Biochemist: The target is a heavy-metal-associated domain family protein from the Chlorobium/Pelodictyon group: MKQDVRVEGMTCGGCERSVKEALMELEGVLSAEASFLENVVRVDYDPDMISIRAIMSVIVELGFRVVP

The starting nanobody, numbered sequentially along its chain, is: QVQLVESGGGLVQAGDSLRLSCAASGRTDSIFVIAWFRQAPGKEREFVAAIFWSLGGEYYADSVRGRFTISKDNAKNTVNLRMNSLKSEDTAIYYCAAKLRRSSLRLRSEEAYDYWGQGTQVTVSS

Computed backbone of the complex, before any changes:
Amino acid sequence: MKQDVRVEGMTCGGCERSVKEALMELEGVLSAEASFLENVVRVDYDPDMISIRAIMSVIVELGFRVVP
Amino acid sequence: QVQLVESGGGLVQAGDSLRLSCAASGRTDSIFVIAWFRQAPGKEREFVAAIFWSLGGEYYADSVRGRFTISKDNAKNTVNLRMNSLKSEDTAIYYCAAKLRRSSLRLRSEEAYDYWGQGTQVTVSS
Repeated sequence: MKQDVRVEGMTCGGCERSVKEALMELEGVLSAEASFLENVVRVDYDPDMISIRAIMSVIVELGFRVVP
Repeated sequence: QVQLVESGGGLVQAGDSLRLSCAASGRTDSIFVIAWFRQAPGKEREFVAAIFWSLGGEYYADSVRGRFTISKDNAKNTVNLRMNSLKSEDTAIYYCAAKLRRSSLRLRSEEAYDYWGQGTQVTVSS
């Protein structure tokens, strides 16, 4: 399942890499890409294994804000 | 300063359902993640499922995908694991664990968790 998550607070490529690496450690996340220029995190995940709310929780715990 | 008490274990037959509960007390406002792990005789302790305390996001091991459901009862500071379609390979001691530290997102690793319960036995006979 593919979904875009609106994310504020990423300011550089290092933020993008941190988000990608953290999400890719979660089993059930098939791919993750972050763009600080577009304020988006794009995930492809298995919704039977991991919820979008768990993905959002990881992003928030890294210090970024998830926007509706 | 977080105490975890598991309950609900027992002996069931293959195909049955069982509900485990993990009651948290103490500094529960400091909890980041609650997880269930299990350990079968002669095997390493393995991750089962986790729930993020504040947002309630769920995370499952592949081996329990579609069969187990983790949930949180905010009013009682209790995390539940509903186990459906139980198999003999689900036989294990089930442990509840709490992660307070927000660094390291290796949620499947035992080392990520700060507090552990005593465990509850689940036995699935065929």

Structural biologist: All structures and effects on binding here are computed, and none has been checked by experiment.

Biochemist: The first trial is F32R/F52Q/R106Y. What do those binder residues touch?

Structural biologist: Phe32 in CDR1 rests on the target's Glu61, Phe52 in CDR2 covers helical target residues Ala54, Ser57 and Val58, and Arg106 in CDR3 grazes the target's Glu25. The variant is expected to be a much weaker binder, with no reliable pose. Replacing both rings with polar side chains may cost hydrophobic packing.

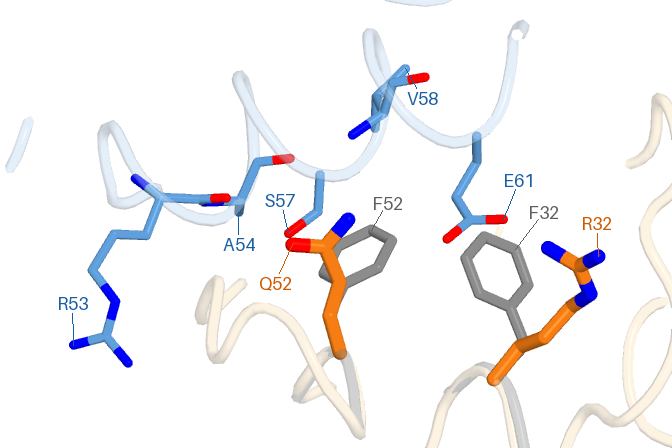
F52Q and F32R are overlaid on the earlier pose near target Ala54, Val58 and Glu61, with old side chains gray, new ones orange and target residues blue. These views use one predicted model apiece and draw its polar contacts as dashes; a bond that most other predictions lack is treated as absent in the text.

Biochemist: What about R106Y/L107F, both in CDR3?

Structural biologist: Arg106 and Leu107 only brush the target's Glu25 and Leu26, respectively. The pair is expected to hurt badly. No dependable complex emerges, and such faint original contacts don't explain why.

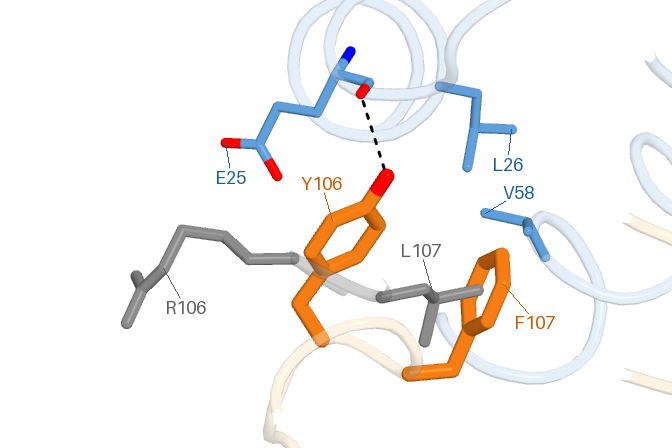
L107F and R106Y appear with target Glu25, Leu26 and Val58.

Biochemist: And E58D/E110P?

Structural biologist: Glu58 in CDR2 uses its backbone to hydrogen-bond with Ser51 in a target loop, while Glu110 in CDR3 has no lasting target contact. These mutations are expected to help, and this becomes the current lead. Asp58 keeps the backbone bonds and adds a side-chain bond to Ser51, and the binder's Arg101 now meets the target's Glu61. The shorter acid may place its carboxylate better, though Pro110 could contribute without touching the target.

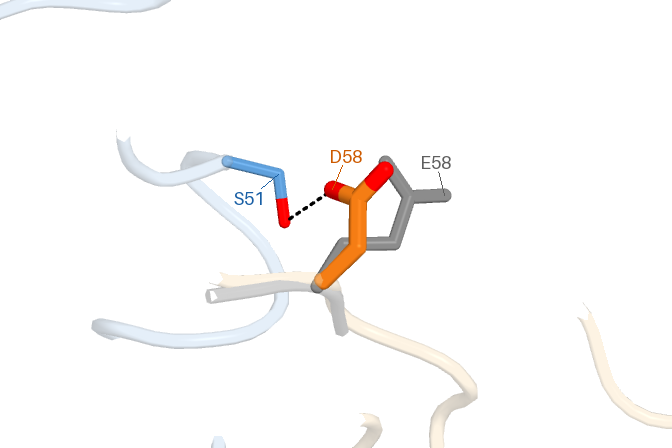
E58D is shown beside target Ser51.

Biochemist: How does G56Y/R101K compare with that design?

Structural biologist: Gly56 in CDR2 makes no steady contact, and Arg101 in CDR3 forms a salt bridge with the target's Glu61. A far weaker binder is expected, and its position is uncertain. Lysine preserves the charge, but its geometry differs, and tyrosine may restrict a turn that glycine allows. Either could be responsible.

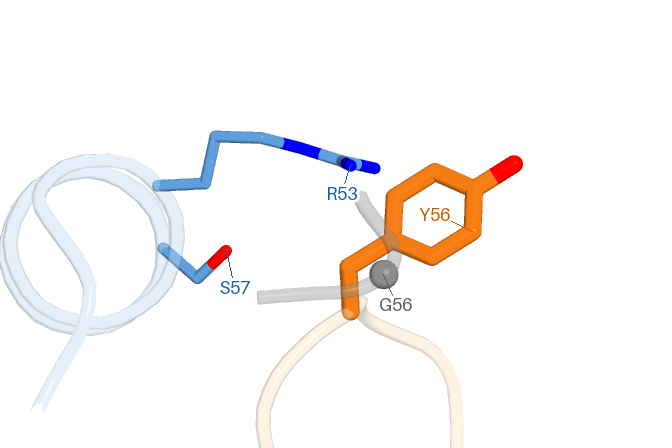
G56Y is drawn with target Arg53 and Ser57.

Biochemist: What does R106Y do alone?

Structural biologist: In the current lead, Arg106 lies against the target's Glu25. The swap is expected to hurt. Tyr106 still packs there, while the binder's Arg102 takes over the Glu61 salt bridge from Arg101, and its Leu105 reaches the target's Ala22. Losing a positive charge beside an acidic residue may outweigh that packing.

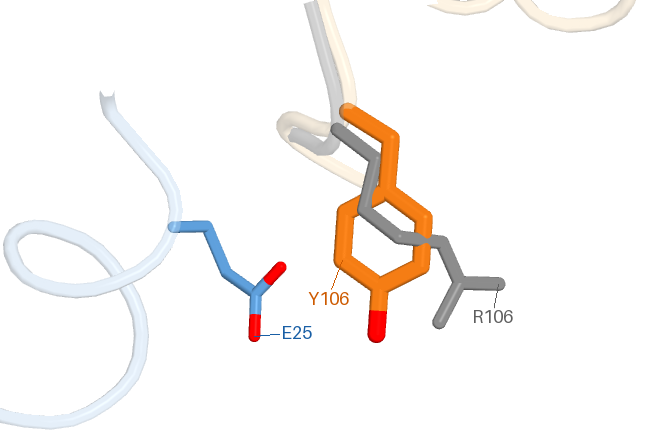
R106Y sits next to target Glu25.

Biochemist: Next is V33A/S54I/A112S, with a mutation in each CDR.

Structural biologist: None of those binder residues touches the target consistently. This is expected to be a stronger binder, so it becomes the current lead. The replacements also stay clear of the target, but the binder's Phe32 gains packing on Ser57 and its Leu105 on Glu61 and Leu62, while its Arg101 eases off Glu61. The loops may settle differently, though no single mutation can take the credit.

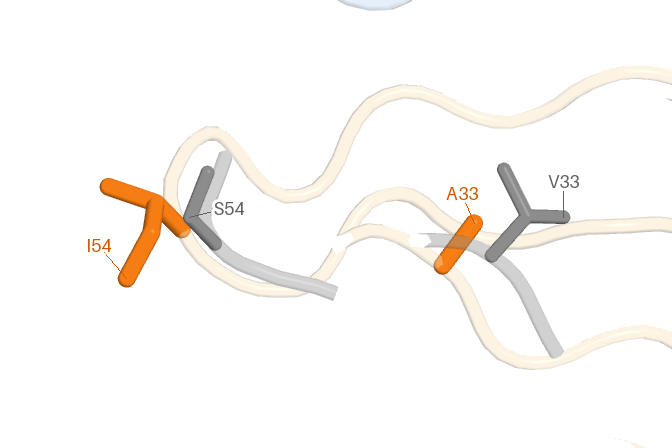
V33A and S54I are shown, with no target residue close enough to draw.

Biochemist: What happens with G57T?

Structural biologist: Gly57 in CDR2 skims the target's Ser51, Arg53 and Ala54. This mutation alone is expected to hurt severely, leaving no credible pose. There is probably little room for a side chain so near the helix, or the loop needs backbone angles that favor glycine.

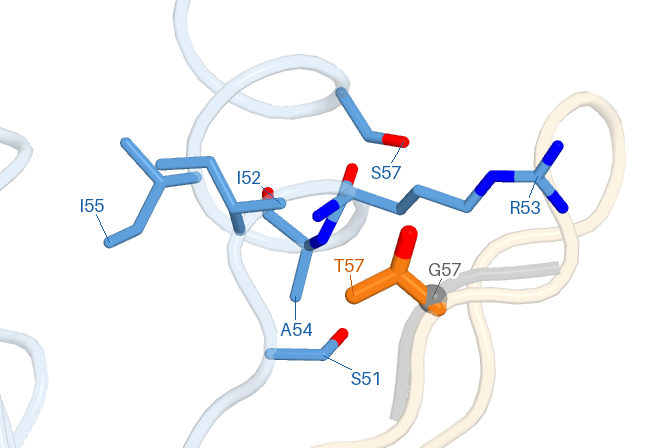
G57T is overlaid on the earlier pose near target Ser51, Arg53 and Ala54.

Biochemist: And L55T/Y59I/L105N?

Structural biologist: In CDR2, Leu55 packs against the target's Met56 and Ser57, and its backbone bonds to Arg53. The binder's Tyr59 lies on Leu26 and Ile50 and hydrogen-bonds to the Glu27 backbone, while Leu105 in CDR3 contacts Glu61 and Leu62. The result is expected to be a much weaker binder, without a trustworthy placement. Trading leucines for polar residues and removing tyrosine's ring and hydroxyl may undermine several patches at once.

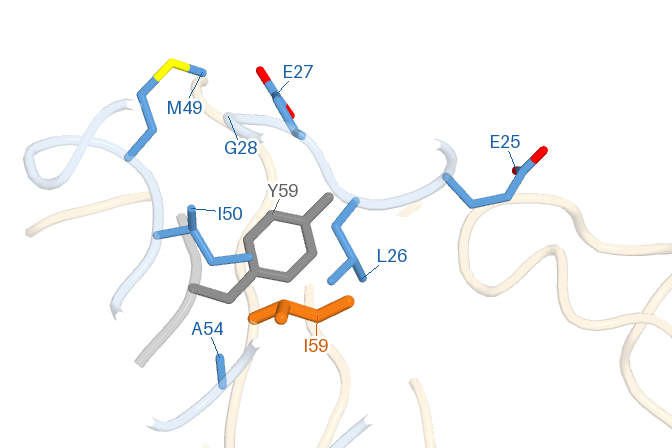
Y59I is shown among target Leu26, Glu27 and Ile50.

Biochemist: Suppose the side chains grow, as in F52W/G57A/L107W.

Structural biologist: Phe52 covers the target's Ala54, Ser57 and Val58. Gly57 lightly touches Ser51, Arg53 and Ala54, and Leu107 grazes Leu26 and Val58. The combination is expected to hurt greatly. The model cannot place it reliably, perhaps because of crowding along the helix.

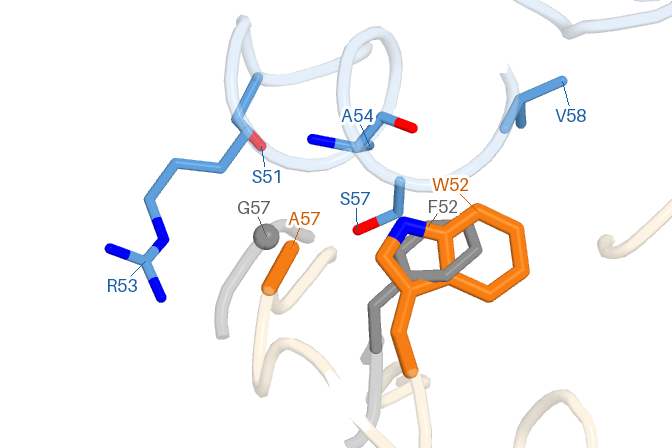
F52W and G57A appear with target Ser51, Ala54, Ser57 and Val58.

Biochemist: How about G57D/R102K/L105I?

Structural biologist: Gly57 sits by the target's Ala54, the backbone of Arg102 bonds to its Glu61, and Leu105 rests on Glu61 and Leu62. This too is expected to be a far weaker binder, with no convincing pose. The CDR3 swaps are chemically mild, so I suspect the loss of glycine, although they aren't cleared.

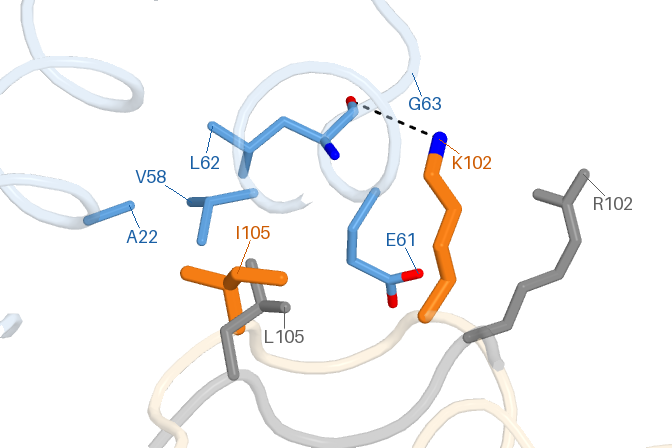
L105I and R102K are drawn near target Val58, Glu61 and Leu62.

Biochemist: What does F52P do by itself?

Structural biologist: It removes the binder's aromatic ring from the target's Ala54, Ser57 and Val58. That is expected to hurt a great deal, and no clear binding mode remains. Proline cannot cover the same surface and may also distort CDR2.

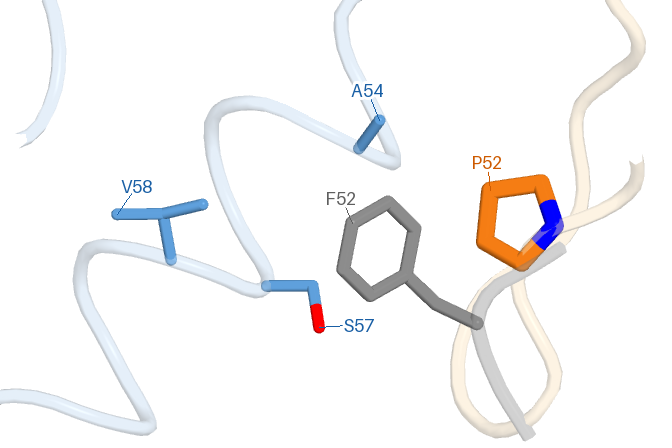
F52P faces target Ala54, Ser57 and Val58.

Biochemist: D58E/S103N restores an original residue and alters CDR3. What follows?

Structural biologist: Asp58 bonds to the target's Ser51 through both backbone and side chain, and Ser103 just reaches its Glu61. A weaker binder is expected. Glu58 retains only the backbone bonds, and Asn103 makes no steady contact. The binder's Tyr60 loses packing on Met49, though its Arg108 gains some on Glu27. This again suggests that aspartate's length suits Ser51, but the mutation isn't isolated here either.

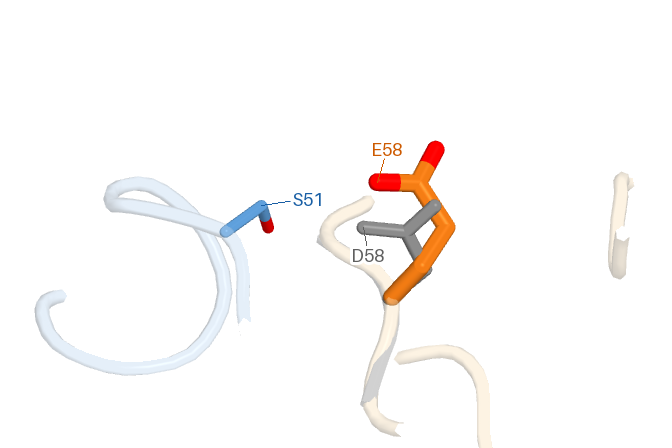
D58E is shown with target Ser51.

Biochemist: And F32I/Y59D/R108F?

Structural biologist: Phe32 packs on the target's Ser57 and Glu61, and Tyr59 spans Leu26, Ile50 and the Glu27 backbone. Arg108 in CDR3 forms a salt bridge with Glu27 and bonds to the Glu25 backbone. The set is expected to hurt badly, and no pose is dependable. Adding an acid near the target's Glu27 while removing its positive partner is plausibly unfavorable.

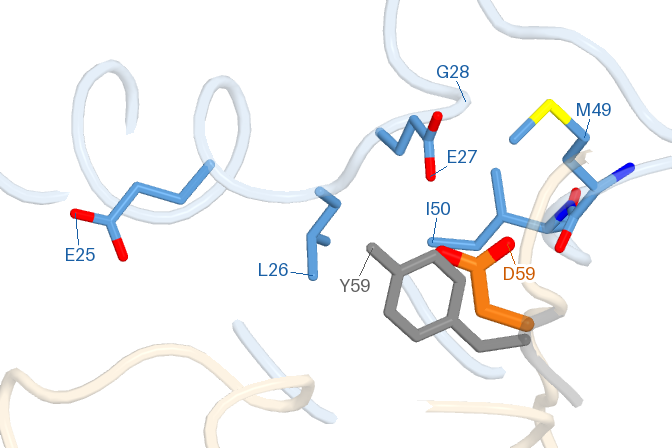
Y59D is overlaid on the earlier pose near target Leu26, Glu27 and Ile50.

Biochemist: What about F32P/F52Y?

Structural biologist: These phenylalanines lie along the same target helix, Phe32 on Ser57 and Glu61, and Phe52 on Ala54, Ser57 and Val58. The variant is expected to be a much weaker binder. Pro32 keeps only Glu61, and Tyr52 trades Ala54 for Glu61. The binder's Ile54 picks up Val60 and Glu61, but its Asp58 loses all bonding to Ser51. CDR2 seems to slide along the helix, whether because of the hydroxyl or the proline.

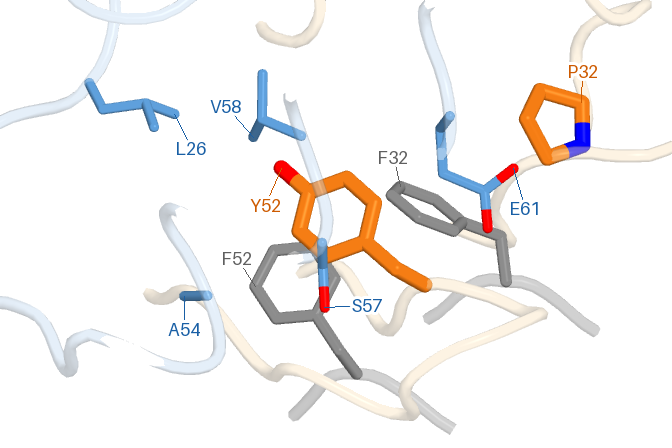
F52Y and F32P appear with target Ala54, Ser57, Val58 and Glu61.

Biochemist: How does L55G/Y59I/R106Y fare?

Structural biologist: Leu55 covers the target's Met56 and Ser57, Tyr59 sits against its Leu26, Glu27 and Ile50, and Arg106 brushes Glu25. Together the mutations are expected to hurt severely, with no reliable complex. Stripping away CDR2 packing probably compounds R106Y, which is unfavorable alone in an earlier lead.

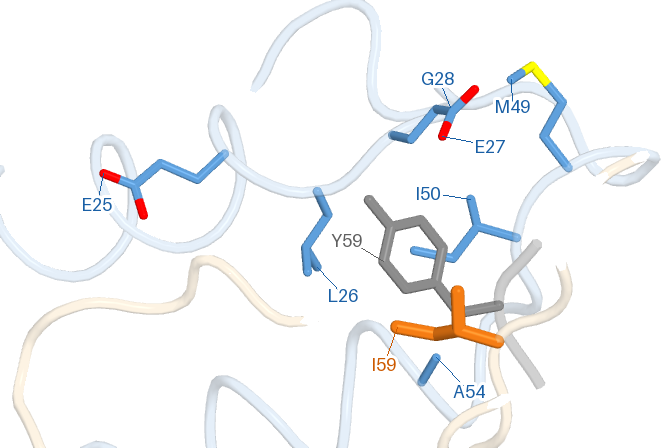
Y59I is drawn beside target Leu26, Glu27 and Ile50.

Biochemist: R101M/R102Y/L107I stays within CDR3. What does it do?

Structural biologist: Arg101 grazes the target's Glu61, the Arg102 backbone bonds to it, and Leu107 brushes Leu26 and Val58. This is expected to be a weaker binder, and the pose shifts. Met101 has no steady contact, Tyr102 packs on Leu62, and Ile107 grazes only Leu26. The binder's Phe52 and Trp53 reach Glu61, while Phe52 leaves Ala54 and Asp58 loses its backbone pairing with Ser51. The arginines may help position the nanobody beside that target acid.

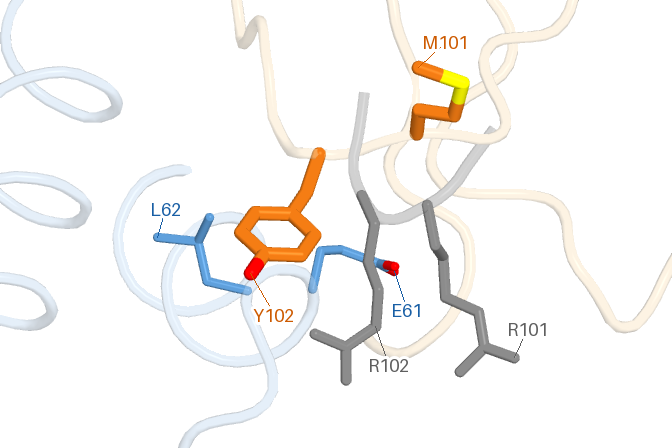
R102Y and R101M are shown near target Glu61 and Leu62, with the old binder overlaid on the new pose.

Biochemist: And K99L?

Structural biologist: Lys99, at the start of CDR3, has no persistent target contact. The mutation is expected to help greatly, giving a new current lead. Leu99 doesn't contact the target either, but the binder's Leu105 gains packing on Val58 and its Arg108 on Glu27. The binder's Asp62 also no longer sits close to the like-charged Glu27. Leucine may support the loop better from within, though the contacts don't establish that.

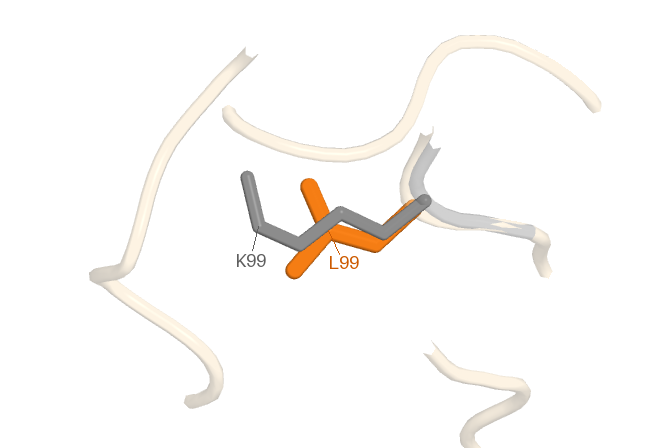
K99L is shown, with no target residue near enough to draw.

Biochemist: What does F52L/G57P do to that design?

Structural biologist: Phe52 still covers the target's Ala54, Ser57 and Val58, with Gly57 skimming Ser51, Arg53 and Ala54. A far weaker binder is expected, lacking a credible pose. Leucine stays hydrophobic but loses the flat ring, and proline probably imposes an unsuitable backbone shape.

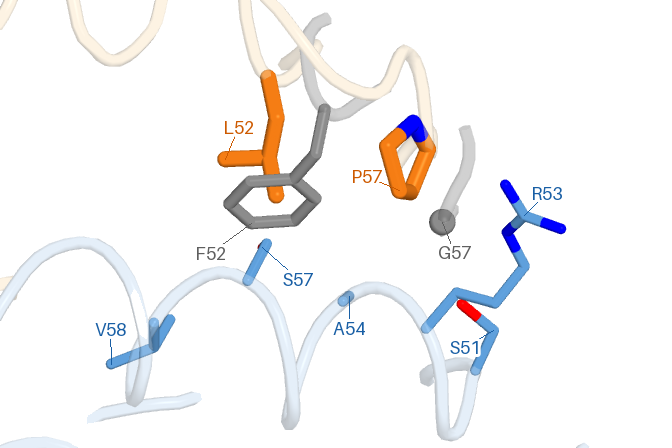
F52L and G57P appear with target Ser51, Ala54, Ser57 and Val58.

Biochemist: And F52S/Y59F/L105K?

Structural biologist: Phe52 and Leu105 share the target's Val58, with Leu105 also on Glu61 and Leu62. Tyr59 packs on Leu26, Glu27 and Ile50 and bonds to the Glu27 backbone. These mutations are expected to hurt heavily, and the placement is unresolved. Serine and lysine probably cover Val58 poorly, and phenylalanine lacks tyrosine's bonding hydroxyl.

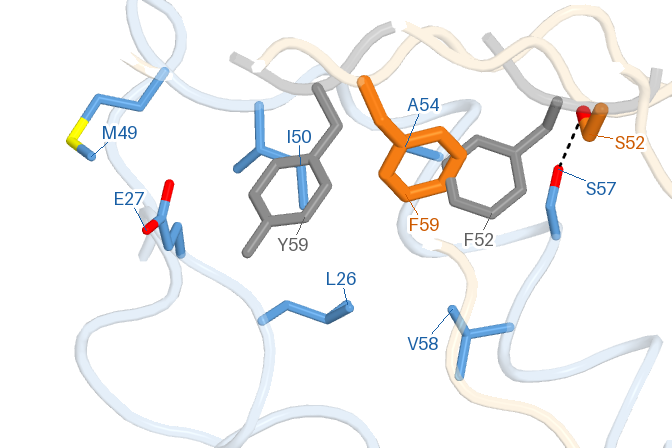
Y59F and F52S are drawn with target Glu27, Ile50, Ala54 and Val58.

Biochemist: Which design comes out best overall?

Structural biologist: The one carrying V33A/S54I/E58D/K99L/E110P/A112S. It has a confidently modeled interface and is expected to be a much stronger binder than the start.

Its sequence is: QVQLVESGGGLVQAGDSLRLSCAASGRTDSIFAIAWFRQAPGKEREFVAAIFWILGGDYYADSVRGRFTISKDNAKNTVNLRMNSLKSEDTAIYYCAALLRRSSLRLRSPESYDYWGQGTQVTVSS

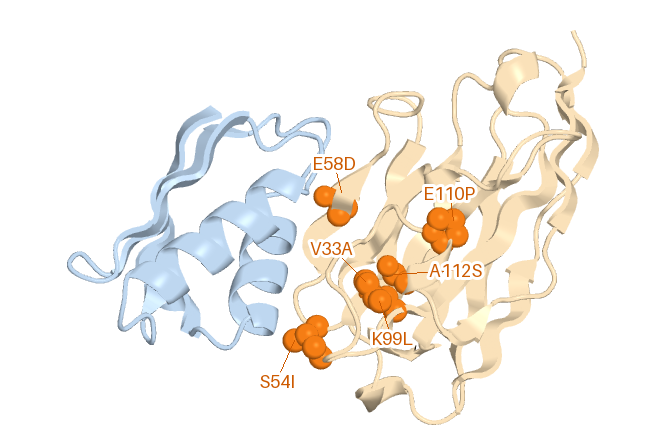
The final complex shows the target in pale blue, the binder in pale orange and side chains that differ from the start as orange spheres.

Biochemist: So what does this target want from a binder?

Structural biologist: The predictions favor hydrophobic cover along the target helix from Ala54 to Leu62, supplied by the binder's Phe32, Phe52, Leu55 and Leu105, with glycine at binder position 57. The neighboring target loops suit a short acid, Asp58, at Ser51, and a ring with a hydroxyl, Tyr59, at Leu26, Glu27 and Ile50. In the framework, Tyr60 pairs its backbone with the target's Met49.

They also favor arginines near the target's acids: Arg65 at Asp46 and Asp48, Arg108 at Glu27, Arg106 by Glu25 and Arg102 by Glu61. Behind the interface, they prefer leucine to lysine at binder position 99.

They argue against replacing the binder's Phe52 or Gly57, putting tyrosine at 106, or thinning the hydrophobic cover. Most of the other preferences rest on modeled contacts and combined mutations, so they are less certain.